The target is a bacterial DUF559 domain-containing protein.

Target sequence: MRDLHSRRLVPRARELRGAMTPAERRLWFDLLRSHPVRFRRQVPLLGFILDFYAPSARVCVEVDGASHDSPDAVAYDAERSRGLAGAGIRVLRVRNVEVMRNLPGVAALIESSLRE

Starting antibody Fv, numbered sequentially along each chain: VH: EVQLVQSGAEVKKPGSSVKVSCKASGGTFIWRYLSWVRQAPGQGLEWMGGIDPGDGETNYAQKFQGRVTITADESTSTAYMELSSLRSEDTAVYYCARLGFITEDQKFSWGQGTLVTVSS VL: NFMLTQPHSVSESPGKTVTISCTRSSGDIEDLYVYWYQQRPGSAPTTVIYRNTNRQSGVPDRFSGSIDSSSNSASLTISGLKTEDEADYYCQSIDFDLDAEVFGGGTKLTVL

Every structure here, and every gain, loss or lack of change in binding, is computed rather than measured.

The first mutant is heavy E57D, in CDR-H2, where the glutamate only grazes target R17 and R41. It is predicted to bind more tightly than the starting design. The aspartate keeps the charge on a shorter side chain and has just a marginal contact with target R41, so the contacts do not explain the gain. This mutant becomes the parent, the design on which further mutations are made.

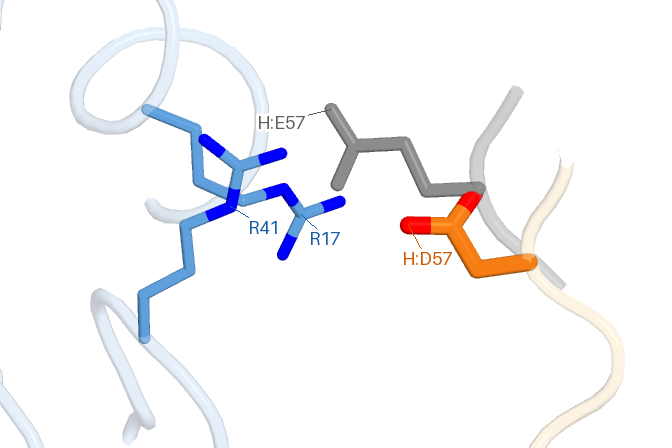
Heavy E57D beside target R17 and R41, with the old side chain in gray, the new one in orange and target residues in blue. Only one of the repeated predictions is pictured each time, with dashes for its possible hydrogen bonds; the description keeps to bonds found in a majority of the models.

Light Y33F removes the hydroxyl from a CDR-L1 tyrosine that rests against target D30 and L103. Predicted affinity falls sharply, and the parent is kept. The mutant complex cannot be modelled reliably, so its contacts are unknown. The hydroxyl presumably matters, perhaps because a polar ring tip suits the neighborhood of target D30.

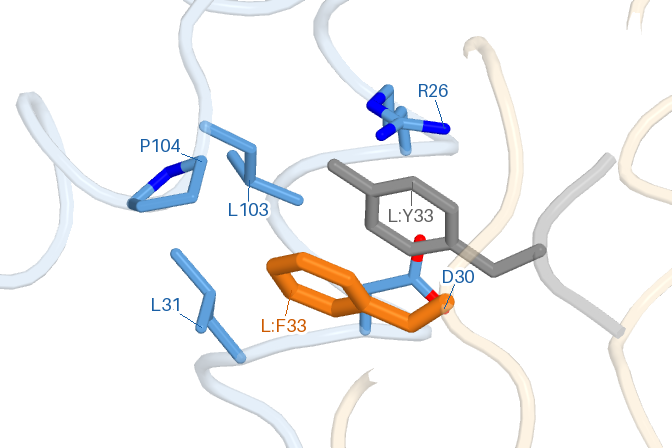
Light Y33F with target R26, D30, L31, L103 and P104.

In CDR-L3, light D99E lengthens an aspartate that lies against target F29. Predicted affinity rises, and the mutation is carried forward. The glutamate stays on target F29 and adds a salt bridge to R41, on a target strand. The extra methylene probably brings the carboxylate within reach of the arginine while the stem remains against the ring.

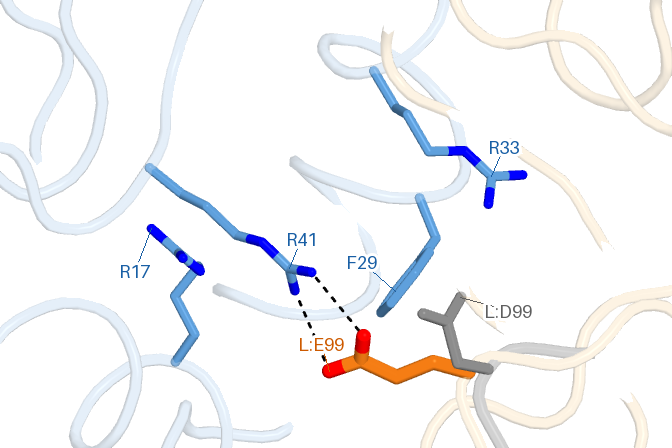
Light D99E among target R17, F29, R33 and R41.

Light E101D shortens the CDR-L3 glutamate that forms a salt bridge with target R33. Predicted affinity is essentially unchanged, and the parent keeps its glutamate. The aspartate makes the same bridge. Elsewhere, heavy R32 gains packing against target R33, while light L32 loses a backbone hydrogen bond to target R26. The flexible target arginine seems able to meet an acid of either length.

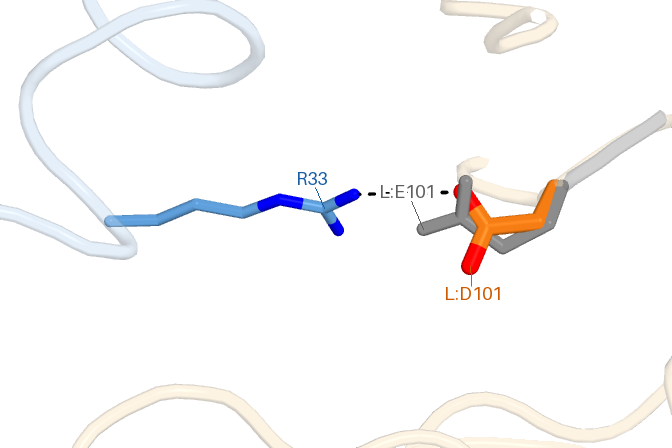
Light E101D next to target R33.

Light E99V puts a small, branched hydrophobic residue in place of the glutamate that contacts target F29 and pairs with R41. This mutant is predicted to bind more weakly and is set aside. Valine lies against target R25 and F29 but cannot form the salt bridge. Other contacts shift too: light E30 and D31 pair with target R101, and heavy L99 gains a backbone hydrogen bond to target R33. Meanwhile, heavy I30 leaves target P36, and heavy R32 loses its hydrogen bond to the target R33 backbone and its packing against H35. The new contacts apparently do not repay the lost bridge and the looser hold on this loop.

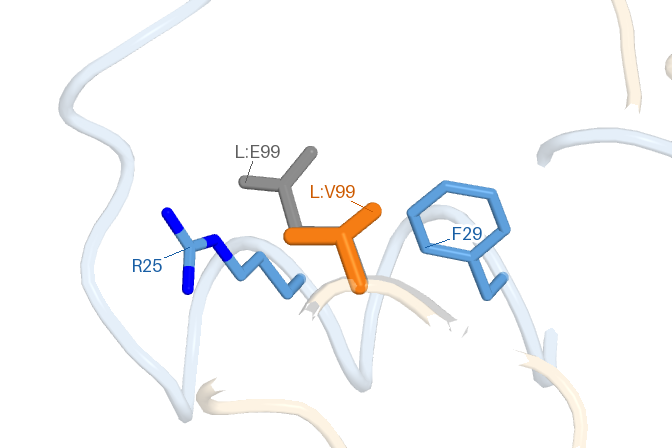
Light E99V near target R25 and F29, with the parent overlaid on the mutant's pose.

Heavy D57N neutralizes a CDR-H2 aspartate that has no persistent contact with the target in the parent. Predicted affinity holds level, so the aspartate stays. The asparagine only brushes target R41, and light L32 loses its backbone hydrogen bond to target R26. Since aspartate and asparagine fare alike, the earlier gain over glutamate may reflect a shorter side chain, with charge counting for little.

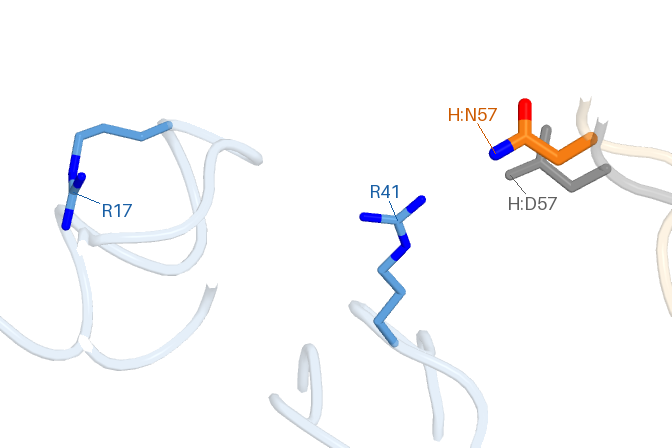
Heavy D57N with target R17 and R41.

Light F96H changes the CDR-L3 ring that sits against R25, R26 and F29 on a target helix. The mutant is predicted to bind much more tightly and becomes the parent. Histidine preserves that packing and adds a hydrogen bond to target D30. Farther away, heavy R32 gains a hydrogen bond to the target V37 backbone but stops packing against H35, light D31 meets target M100, and light L32 loses its backbone bond to target R26. The likely advantage is that histidine supplies both a flat ring for the helix surface and a polar nitrogen for the adjacent carboxylate.

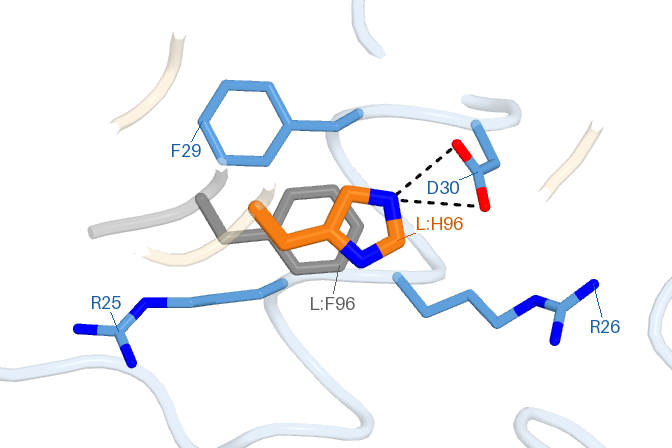
Light F96H with target R25, R26, F29 and D30.

Next door, light D97E extends an aspartate that is salt-bridged to target R25. There is no appreciable change in predicted affinity, and the parent stands. The glutamate loses the bridge and makes only glancing contact with that arginine. This suggests that the pair contributes little, as is common when water competes for both charges.

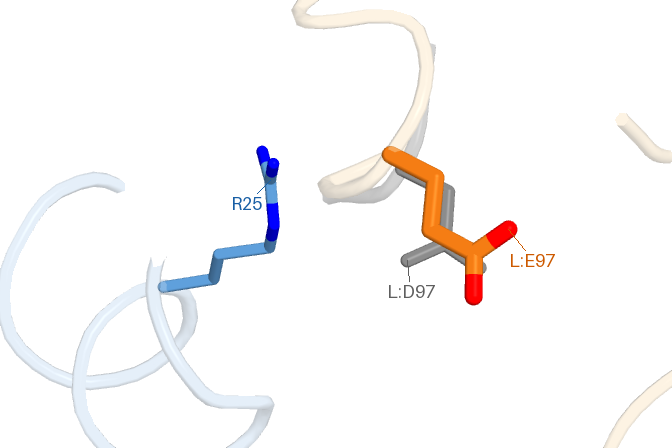
Light D97E beside target R25.

Light H96N substitutes a small amide for the ring that lies on target R25, R26 and F29 and hydrogen-bonds to D30. Predicted affinity falls steeply, so histidine is retained. Asparagine still contacts target R25 and F29 and makes a backbone hydrogen bond to R25, but it loses both the R26 packing and the D30 bond. Light D31 also leaves target M100. Polarity alone appears insufficient without the ring's breadth and reach.

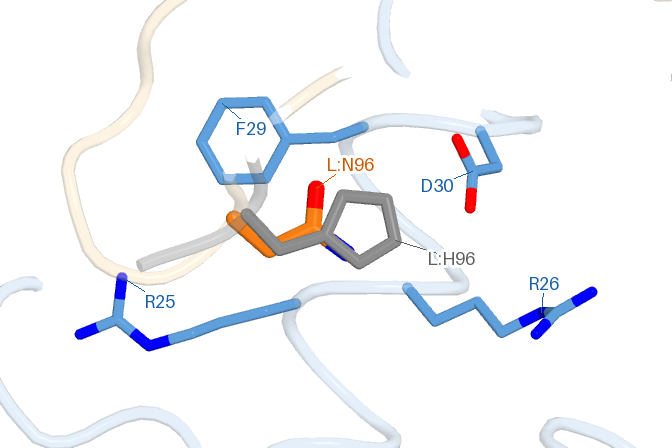
Light H96N with target R25, R26, F29 and D30.

Heavy F101S removes a large aromatic side chain from CDR-H3. This phenylalanine lies against target D30 and L31 in the starting design, but only skims target S34 in the current parent. The mutant is predicted to bind about as tightly as the parent and is not carried forward. Serine makes no lasting contact, which suggests that the ring does little for the interface in the parent's pose.

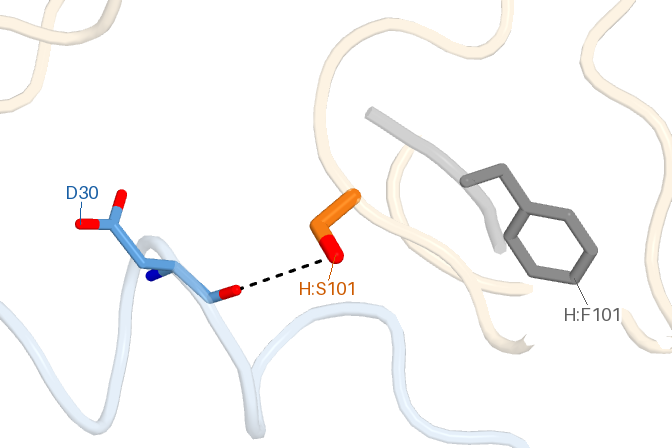
Heavy F101S and target D30, with the parent overlaid on the mutant's pose.

Light E30Q takes the charge off a CDR-L1 residue that has a salt bridge to target R101 and a backbone hydrogen bond to target R26. Predicted affinity stays about the same, and glutamate remains in the parent. Glutamine keeps the backbone bond and loses the bridge, while light D28 now pairs with target R101. The neighboring acid probably compensates.

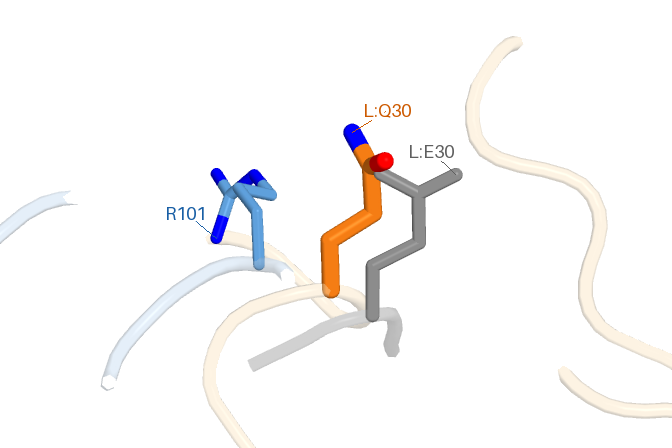
Light E30Q beside target R101.

Heavy G54E adds an acidic side chain to CDR-H2, where the glycine makes only faint contact with target R38. The effect on predicted affinity is neutral, and the parent is unchanged. The glutamate lies along target R38 and forms salt bridges with R38 and R40. Heavy D55 also gains a bridge to target R38, while light D31 loses its backbone hydrogen bond to target R26. The new pairs may be offset by the cost of desolvating another charge in an already acidic loop, or of losing glycine's backbone freedom.

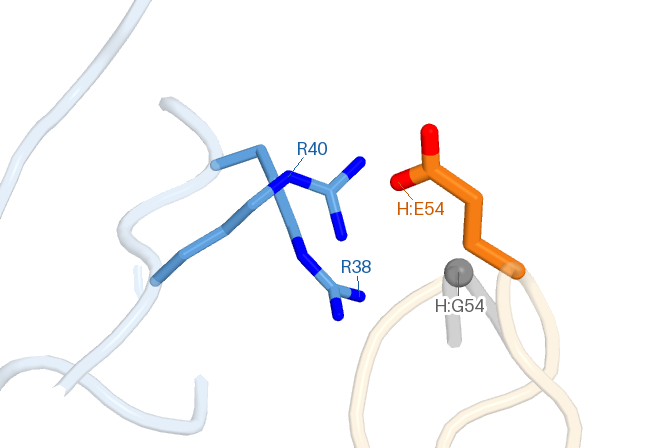
Heavy G54E with target R38 and R40.

Light L32H replaces a CDR-L1 leucine at the fringe of target R26 and D30. Mutant and parent are predicted to bind about equally well, so leucine stays. Histidine is just as loosely engaged with those residues, although light Y33 gains a backbone hydrogen bond to target D30. Neither side chain seems involved enough for its chemistry to matter much.

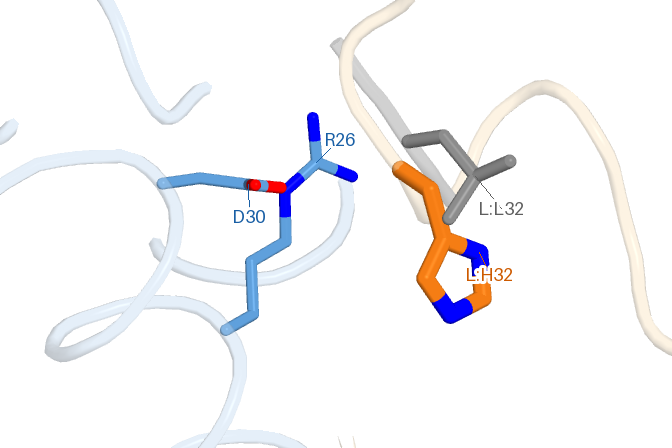
Light L32H near target R26 and D30.

Light I94A trims a CDR-L3 isoleucine that presses against target F29. The mutant is predicted to bind far more weakly and is dropped. Alanine no longer reaches that ring and only grazes target D30. The hydrogen bond from heavy R32 to the target V37 backbone also disappears, as does the backbone bond between light D31 and target R26. Removing the hydrophobic bulk probably leaves a gap that unsettles both chains' contacts.

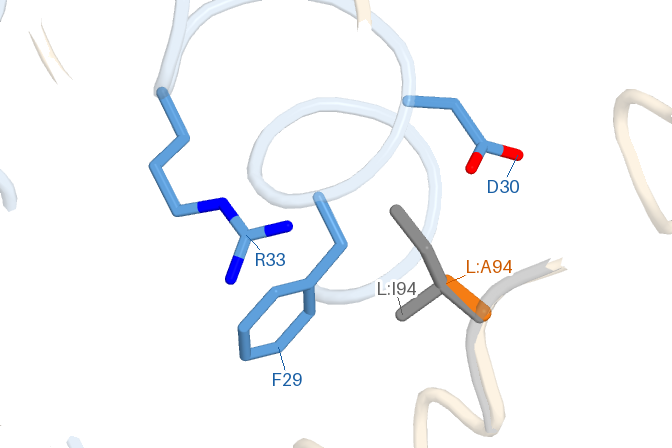
Light I94A with target F29, D30 and R33.

Light Y33R puts a long, positive side chain in place of the tyrosine lying on target D30 and L103. Predicted affinity falls by a wide margin, and the tyrosine is kept. Arginine contacts target D30 without forming a salt bridge and loses L103. Light E30 loses its backbone bond to target R26, light D31 its packing on target M100, and heavy R32 its bond to the target V37 backbone. Together with the phenylalanine result, this suggests that the site needs both the aromatic ring and its hydroxyl.

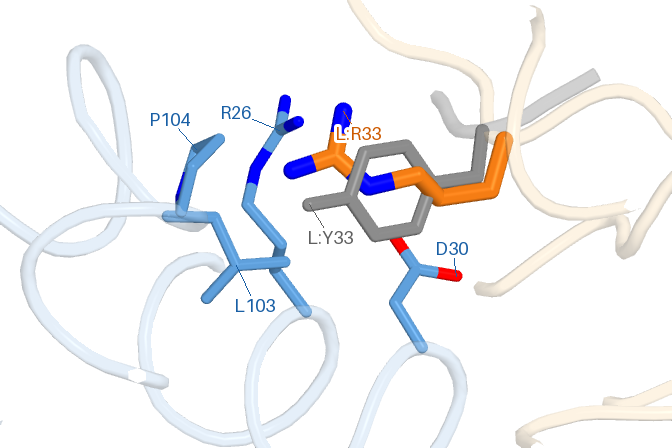
Light Y33R with target R26, D30, L103 and P104.

Light E99F exchanges the glutamate that rests on target F29 and bridges to R41 for an aromatic residue. Predicted affinity falls, leaving the parent in place. Like valine, phenylalanine contacts target R25 and F29 and gives up the salt bridge, this time without changes elsewhere. Aspartate, valine and phenylalanine all lack the bridge and all trail glutamate, so reaching target R41 with a negative charge is the likeliest source of its advantage.

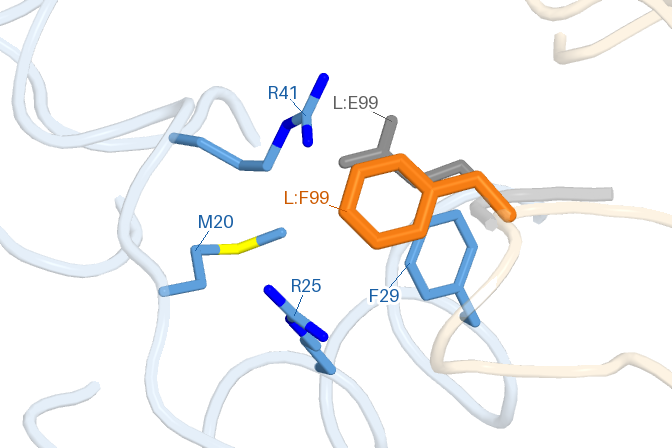
Light E99F among target M20, R25, F29 and R41.

The best design overall is heavy E57D + light F96H + light D99E. It is predicted to bind much more tightly than the starting design, and its interface is modelled with confidence.

Final sequence: VH: EVQLVQSGAEVKKPGSSVKVSCKASGGTFIWRYLSWVRQAPGQGLEWMGGIDPGDGDTNYAQKFQGRVTITADESTSTAYMELSSLRSEDTAVYYCARLGFITEDQKFSWGQGTLVTVSS VL: NFMLTQPHSVSESPGKTVTISCTRSSGDIEDLYVYWYQQRPGSAPTTVIYRNTNRQSGVPDRFSGSIDSSSNSASLTISGLKTEDEADYYCQSIDHDLEAEVFGGGTKLTVL

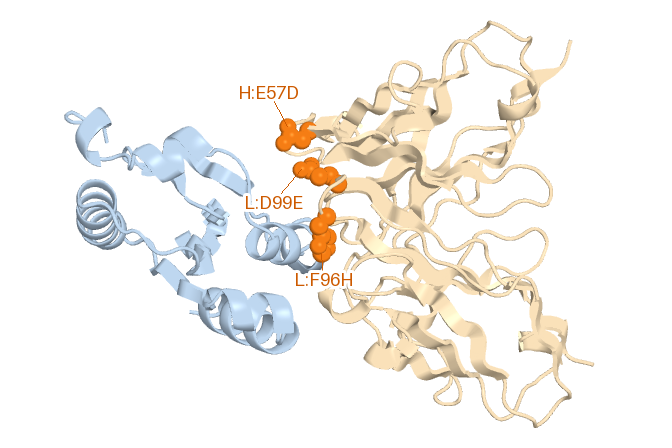
The final complex, with the target in pale blue, the binder in pale orange and the side chains that differ from the start as orange spheres.

The predictions favor a binder whose light chain fits closely around target R25, R26, F29 and D30. They call for histidine at light 96 to cover the helix and hydrogen-bond to target D30, isoleucine's hydrophobic bulk at light 94 against target F29, and tyrosine at light 33 against target D30 and L103. Light 99 does best with glutamate, an acid long enough to reach target R41, whereas either acid at light 101 serves target R33.

In the model, the heavy chain holds the adjoining target loop. Heavy R32 hydrogen-bonds to the backbone of target R33, H35 and V37, heavy I30 and T103 rest on target P36, and heavy D52, D55 and E74 pair with target R38 or R40. These heavy positions are not mutated here, so their individual worth is unknown. A short polar residue is favored at heavy 57, while heavy 54 and 101 and light 30, 32 and 97 tolerate the substitutions tried without benefit.

The predictions argue against shrinking light 94 or 96, removing the ring or hydroxyl of light Y33, and trading the charge at light 99 for hydrophobic contact. Despite the target's many arginines, they do not reward every added salt bridge. They most favor side chains that pack against the target helix while placing a polar group within reach of a partner.